# An antibody Fv against a ribosomal subunit interface protein

The target is a ribosomal subunit interface protein from the Parcubacteria group.

Target sequence: MRINIKATNFELTAAIKSHVEEKFGALDKYFDNIQGVDVELGLITKGQQKGEIYFCEANVSVPKKLIRFRKEYEDMMKAINDVKKGIQNEIQKYKEMLRS

Starting Fv, numbered sequentially along each chain: VH: QVQLVQSGGEVKKPGASVKVSCKASGYTKTHRFISWVRQAPGQGLEWMGWIEFSLGIVNYEQKFQGRVTMTTDTSTGTAYMELRSLTSDDTAVYYCARGRGPKGNPGSIAVFSVWGQGTTVTVSS VL: DIQLTQSPDSLAVSLGERATINCKSSQSLLDSDSGKNLLAWYQQKPGQPPKLLIYWASKRDSGVPDRFSGSGSGTDFTLTISSLQAEDVAVYYCQQLDIIKPTFGGGTKVDIK

Predicted structure:
Amino acid sequence: MRINIKATNFELTAAIKSHVEEKFGALDKYFDNIQGVDVELGLITKGQQKGEIYFCEANVSVPKKLIRFRKEYEDMMKAINDVKKGIQNEIQKYKEMLRS
Amino acid sequence: QVQLVQSGGEVKKPGASVKVSCKASGYTKTHRFISWVRQAPGQGLEWMGWIEFSLGIVNYEQKFQGRVTMTTDTSTGTAYMELRSLTSDDTAVYYCARGRGPKGNPGSIAVFSVWGQGTTVTVSS
Amino acid sequence: DIQLTQSPDSLAVSLGERATINCKSSQSLLDSDSGKNLLAWYQQKPGQPPKLLIYWASKRDSGVPDRFSGSGSGTDFTLTISSLQAEDVAVYYCQQLDIIKPTFGGGTKVDIK
Repeated sequence: MRINIKATNFELTAAIKSHVEEKFGALDKYFDNIQGVDVELGLITKGQQKGEIYFCEANVSVPKKLIRFRKEYEDMMKAINDVKKGIQNEIQKYKEMLRS
Repeated sequence: QVQLVQSGGEVKKPGASVKVSCKASGYTKTHRFISWVRQAPGQGLEWMGWIEFSLGIVNYEQKFQGRVTMTTDTSTGTAYMELRSLTSDDTAVYYCARGRGPKGNPGSIAVFSVWGQGTTVTVSS
Repeated sequence: DIQLTQSPDSLAVSLGERATINCKSSQSLLDSDSGKNLLAWYQQKPGQPPKLLIYWASKRDSGVPDRFSGSGSGTDFTLTISSLQAEDVAVYYCQQLDIIKPTFGGGTKVDIK
């Protein structure tokens, strides 16, 4: 499974890269036909007054669908974790649609 | 009461590197941001970048990208700024400044409420 | 990049008189989500680091005397010293508060006439 990581307005550290790869790499446990994972991390100006200056967005390619989840958070690691959880939930909804 | 105490002034030759320290004292919380701002003699203020203290996330001004490295040591409460390949144009007073974190004051990370005393770096041949 | 233009470059004001410093931004600094203008003002005396005076264009920092006030919205901002004191002789800088690339104005020197 291929995971692409893009960092916007900050320098991607080895620790952040490893955390993304670990979290999104585990998606294979939930669905065996993931075609690709694109993760974007970044800084935003629009959220700074609320403290939500980091965003994480994941785009997960599965047969006939692109599953997208994005959140803005005050903590980069929390953003990664919660977006991965959101993608898991969306994958489960997708799988249930395939069964009906 | 938070204070930022910087390392002493330095005289460097062109091509050398300088590393300035900035130690936070008093009660500090996670999610603090340290910016580095410099001021050449008789000139205005120039923002160089910031570092998020706990995770080491950096945001460098494009002019300094590739020449600057910002780091932190969380065990001592110290931030560092290293500037490499010095030229006479790098002669300046270098300040560290604390931006308020998103949780501590929703007002701004770029609002520099506490400043170090400054470190004079002179680059001469 | 957001450019900040301060005017005048220097200003001489008699003790007890009003000093007015302008800062113009190349882009609006109004944050639509919060309704706040993302601009700060700093005072710098010779040999000293800058000191925060005003943030969000008009909010006075703790301990800053009432004679300092900030106003304006969008692209045009003003720092006013209502009754200039001897200790107010300094250079004043505006700063826009974009965390990705904060920038400073060129400064305005205020002296006693």

All structures and binding outcomes here are computed predictions, not measurements.

## The heavy-chain loops

The first variant carries heavy-chain F33Y in CDR-H1, where the phenylalanine rests against target Ile53. It scores above the start and becomes the incumbent. Tyr33 hydrogen-bonds to target Tyr54, which probably outweighs the Ile53 contacts lost here and at heavy-chain Ile109.

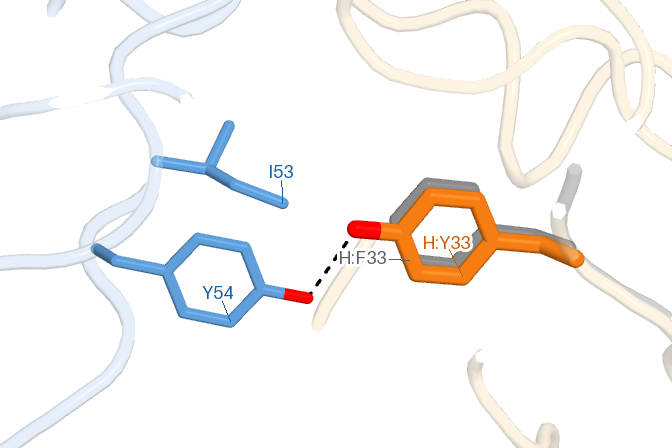
Heavy-chain F33Y beside target Ile53 and Tyr54, with the old side chain gray, the new one orange and target residues blue. The close-ups each come from a single predicted structure, whose polar contacts are dashed; the description keeps to bonds found in a majority of the models.

Heavy-chain I57L and V111L come together. Ile57, in CDR-H2, lies against target Phe10, Ile16, Tyr54 and Met76, while Val111 has no steady contact. Predicted affinity is lower. Leu57 loses Met76 and Leu111 stays unengaged, although heavy-chain Gly104 and Gly107 gain backbone hydrogen bonds. Leucine may fit the hydrophobic patch less well, but neither substitution is isolated.

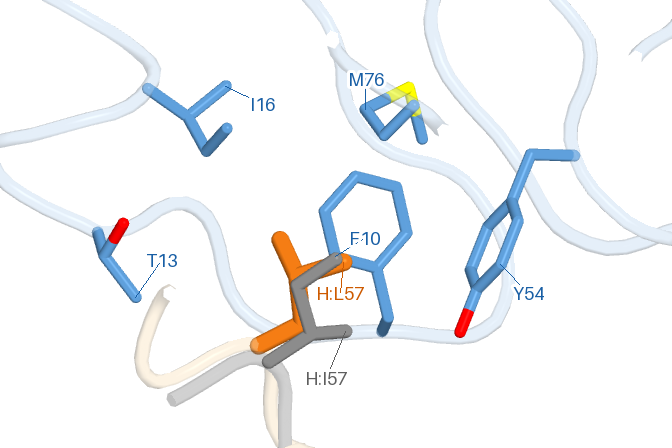
Heavy-chain I57L with target Phe10, Thr13, Ile16, Tyr54 and Met76.

The next variant pairs heavy-chain Y33F, removing the hydroxyl near target Tyr54, with G107P in CDR-H3, where glycine grazes target Gln48 and Gln49. It is inferior by the score. Phe33 touches target Ile53 and Tyr54 without hydrogen bonding, Pro107 meets Gln49, Lys50 and Gly51, and heavy-chain Val58 loses target Glu11. The result fits a useful hydroxyl, though proline may contribute.

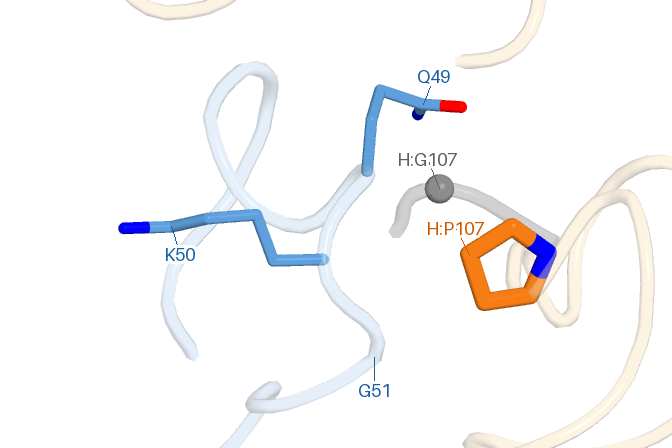
Heavy-chain G107P with target Gln49, Lys50 and Gly51, the old binder overlaid on the new pose.

Heavy-chain Y33D and I57S replace the hydrogen-bond partner of target Tyr54 and the isoleucine on the hydrophobic patch. The modelled interaction gets much weaker. No reliable pose emerges, so contacts cannot be read; short polar side chains plausibly leave this surface uncovered.

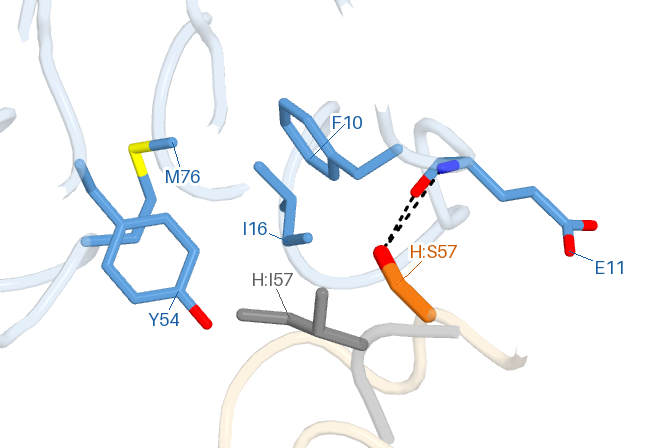
Heavy-chain I57S with target Phe10, Glu11, Ile16, Tyr54 and Met76.

## CDR-L1 and CDR-H2

Light-chain S34V changes a CDR-L1 serine that touches target Gln49. The variant scores below the incumbent. Valine keeps that contact, so the contacts offer no explanation; a polar group may simply suit the glutamine better.

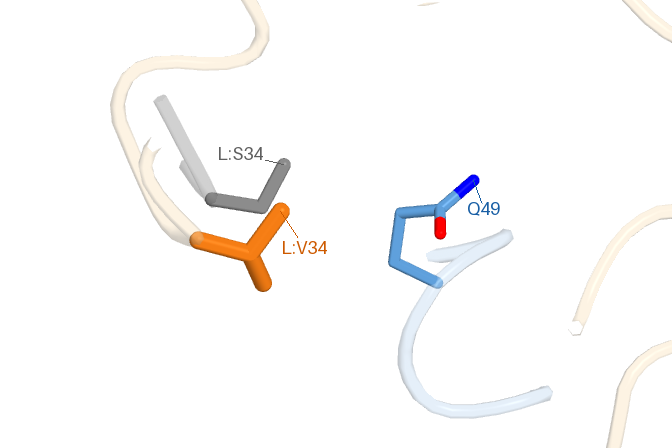
Light-chain S34V beside target Gln49.

Heavy-chain L55G removes the CDR-H2 side chain lying against target Met77. This variant is expected to be a weaker binder. Glycine makes no steady contact, suggesting that the methionine needs a sizeable hydrophobic partner.

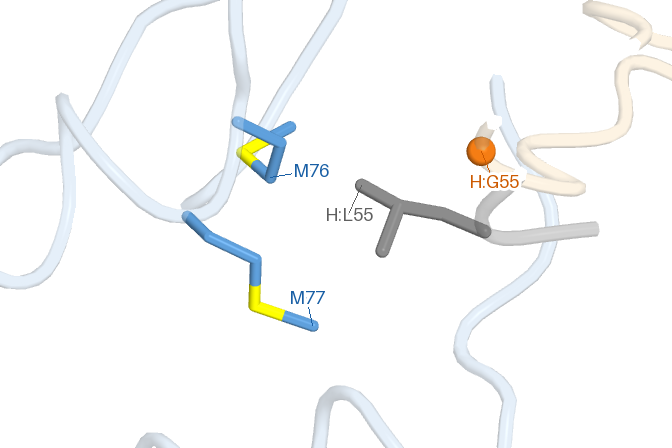
Heavy-chain L55G with target Met76 and Met77.

In the same loop, heavy-chain N59G takes away an asparagine resting on target Leu43. Predicted affinity is lower. Gly59 has no lasting contact, and the lost packing or a looser backbone could be responsible.

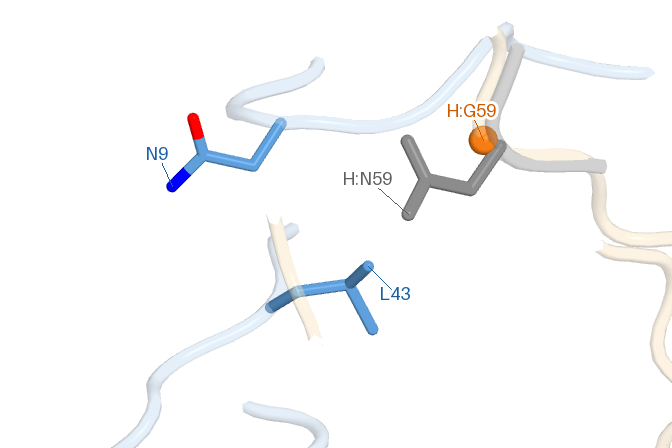
Heavy-chain N59G with target Asn9 and Leu43.

Heavy-chain L55Y arrives with light-chain L38F. The first leucine contacts target Met77; the second, in CDR-L1, only brushes target Gln48 and Gln49. The pair is superior by the score, and both substitutions are carried forward. Tyr55 keeps Met77 and adds packing and a hydrogen bond with target Asp75, while Phe38 settles against Gln48. Heavy-chain Gly107 also gains a backbone hydrogen bond to Gln48, and light-chain Ile100 reaches target Ile44. The larger rings probably fill space the leucines leave open, but the credit cannot be divided.

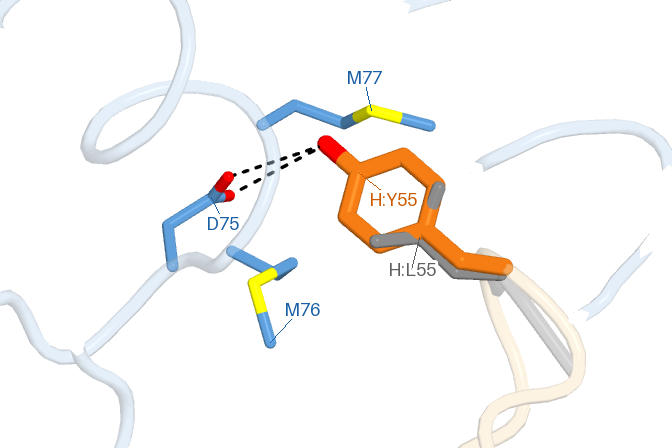
Heavy-chain L55Y with target Asp75, Met76 and Met77.

Heavy-chain Y33I and N59Q alter the residues that hydrogen-bond to target Tyr54 and touch target Leu43, respectively. The variant scores far below the incumbent. Both new side chains merely skim the target. Heavy-chain Pro106 loses target Ile53, and heavy-chain Gly107 and light-chain Ile99 lose their backbone hydrogen bonds to target Gln48. New light-chain contacts with target Thr45 apparently cannot compensate.

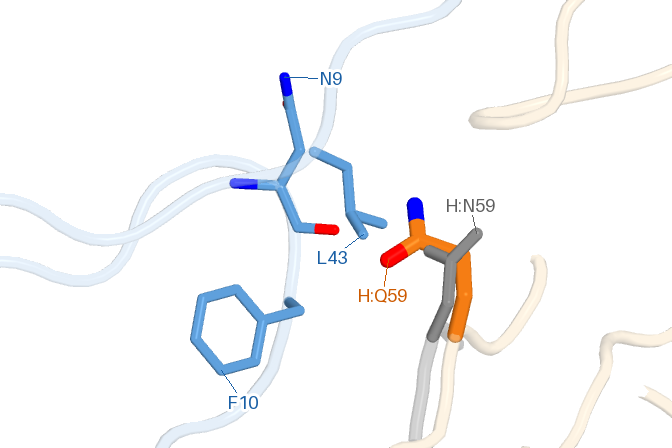
Heavy-chain N59Q with target Asn9, Phe10 and Leu43.

Heavy-chain E52I replaces a CDR-H2 glutamate in only faint contact with target Tyr54. The modelled interaction gets far weaker. No pose is predicted with confidence, and the old contact does not explain so large a drop. The glutamate may help shape its loop.

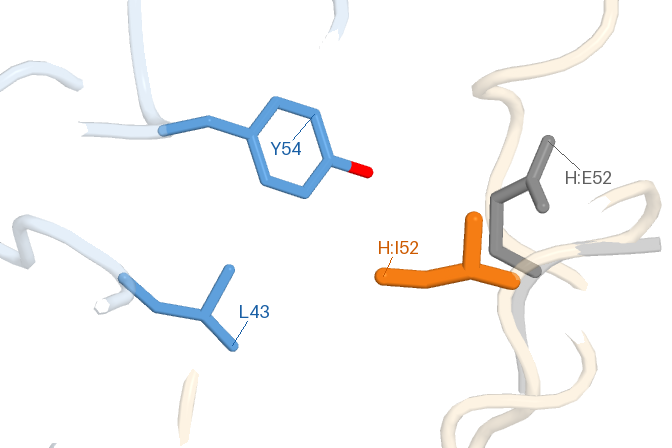
Heavy-chain E52I with target Leu43 and Tyr54.

Light-chain K36E reverses a CDR-L1 charge at the fringe of target Gln49. Predicted affinity is about the same, and the incumbent stays. Glu36 makes fuller contact with Gln49, whose neutral amide seems to tolerate either charge.

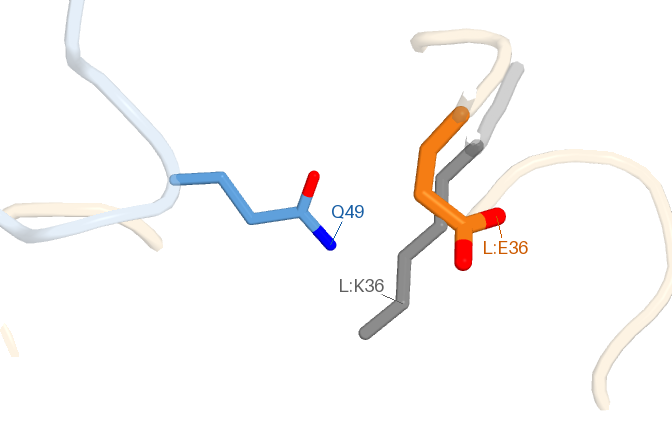
Light-chain K36E beside target Gln49.

## The CDR3 loops and their neighbours

Heavy-chain N105P is combined with light-chain I99L. Asn105 grazes target Gly51, while Ile99, in CDR-L3, contacts target Gln48 and Ile53 and forms a backbone hydrogen bond to Gln48. The combination is inferior by the score. Leu99 adds target Leu43 but loses the hydrogen bond, Pro105 has no steady contact, and heavy-chain Pro106 leaves Gly51 and Ile53. Either substitution could be disturbing these loops.

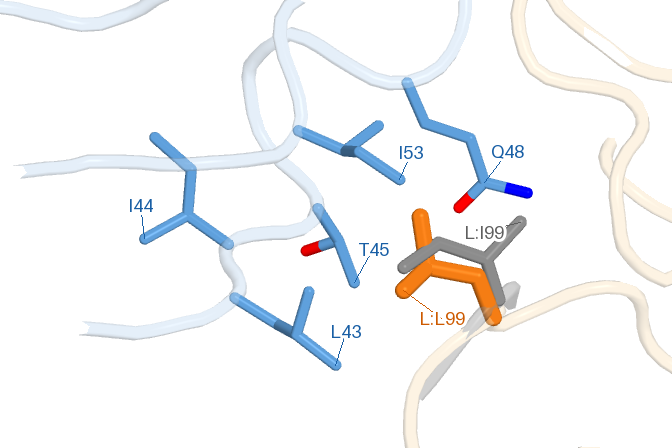
Light-chain I99L with target Leu43, Ile44, Thr45, Gln48 and Ile53.

Light-chain F38Y and D98Y change the ring against target Gln48 and a CDR-L3 aspartate that brushes target Thr45 and Gln48. The variant is expected to be a much weaker binder. Tyr38 shifts to target Gln49, Tyr98 hydrogen-bonds to Lys46 and Gln49, and light-chain Ile99 and Ile100 gain contacts. However, heavy-chain Val58 loses its backbone hydrogen bond to target Glu11, and Pro106 loses target Gly51 and Ile53. The light-chain gains seem to come at the heavy chain's expense.

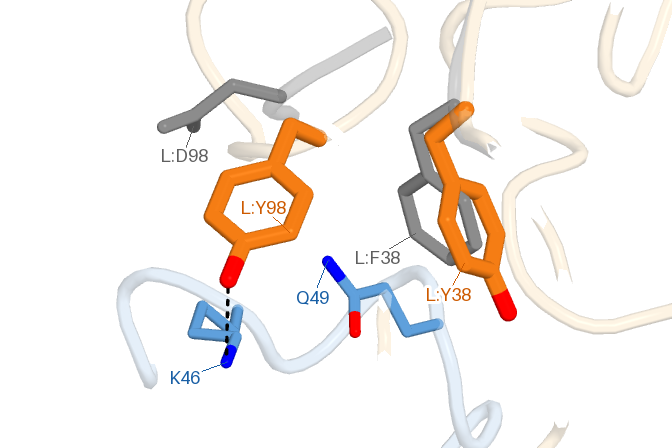
Light-chain D98Y and F38Y with target Lys46 and Gln49, the old binder overlaid on the new pose.

## Heavy-chain CDR-H2 and CDR-H3

Heavy-chain V58T changes a valine that lies against target Glu11 and forms a backbone-to-backbone hydrogen bond with it. The modelled interaction gets weaker. Thr58 only skims target Phe10 and Glu11, and the bond disappears. Since threonine is close to valine in shape, its polarity is the likely cause.

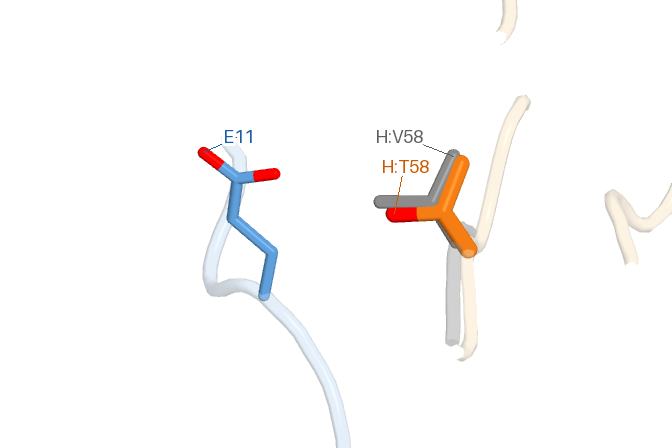
Heavy-chain V58T beside target Glu11.

Heavy-chain V58I modifies the same partner of target Glu11. It scores above the incumbent and takes its place. Ile58 keeps both the packing and the backbone bond, although heavy-chain Ile57 loses target Ile16. No new contact explains the gain; a larger nonpolar side chain may shield the bond better.

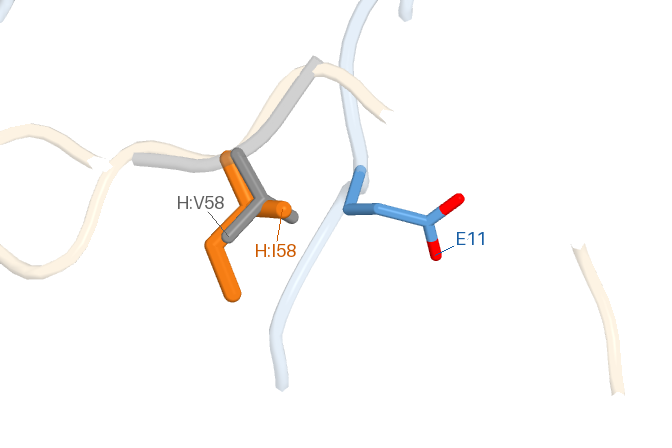
Heavy-chain V58I beside target Glu11.

Heavy-chain R100L replaces a CDR-H3 arginine with no steady target contact. Predicted affinity is lower. Leucine makes none either, yet heavy-chain Gly107 and light-chain Ile99 lose their backbone hydrogen bonds to target Gln48, and light-chain Ile100 loses target Ile44. The arginine probably supports the binding loops indirectly.

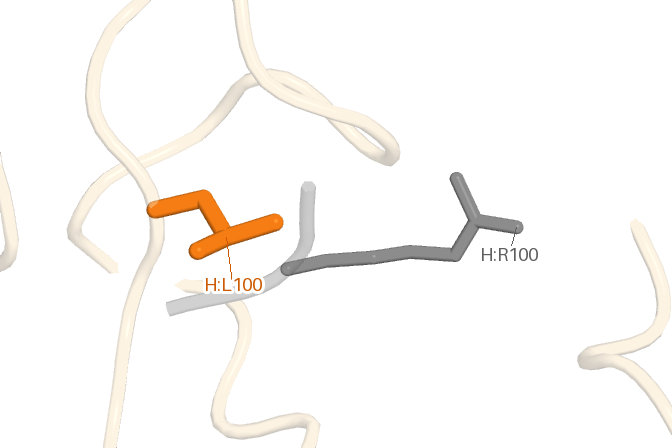
Heavy-chain R100L, with the old binder overlaid on the new pose and no target residue close enough to draw.

## The whole interface

The best design carries heavy-chain F33Y, L55Y and V58I with light-chain L38F. It scores far above the start, with a confidently predicted interface.

Its sequence: VH: QVQLVQSGGEVKKPGASVKVSCKASGYTKTHRYISWVRQAPGQGLEWMGWIEFSYGIINYEQKFQGRVTMTTDTSTGTAYMELRSLTSDDTAVYYCARGRGPKGNPGSIAVFSVWGQGTTVTVSS VL: DIQLTQSPDSLAVSLGERATINCKSSQSLLDSDSGKNFLAWYQQKPGQPPKLLIYWASKRDSGVPDRFSGSGSGTDFTLTISSLQAEDVAVYYCQQLDIIKPTFGGGTKVDIK

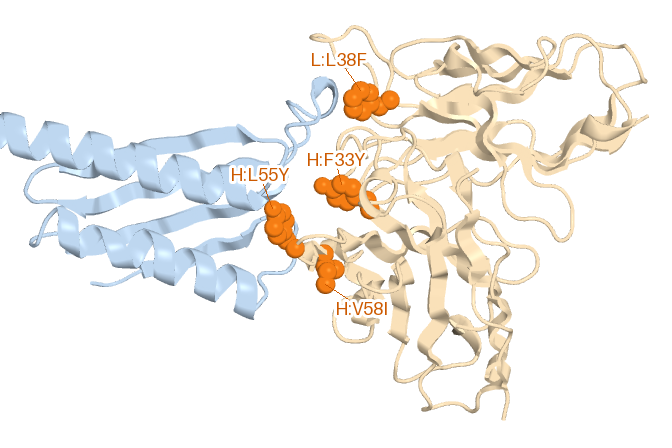
The final complex, with the target pale blue, the binder pale orange and side chains that differ from the start as orange spheres.

On the heavy chain, the predictions favor tyrosine at 33 to hydrogen-bond with target Tyr54, and a bulky residue at 55 against Met77. Tyr55 keeps that packing in the best design, though not its bond to Asp75. They also favor isoleucine at 57 against target Tyr54 and Met76, and a nonpolar branched residue at 58, preferably isoleucine, whose backbone pairs with Glu11. Heavy-chain Trp50 and Asn59 cover target Leu43, and Pro106 covers Gly51, Ile53 and Glu74.

Target Gln48 is held by backbone hydrogen bonds from heavy-chain Gly107 and light-chain Leu97 and Ile99, with light-chain Phe38 alongside. Light-chain Ile100 supplies a nonpolar contact along target Leu43 to Thr45, and light-chain 34 does better as serine than as valine beside Gln49.

The predictions argue against glycine at heavy-chain 55 or 59, threonine at 58, and hydrophobic replacements for heavy-chain Glu52 or Arg100, despite how little those residues touch the target. They favor new contacts only where the existing hold on target Glu11, Gln48 and Ile53 survives.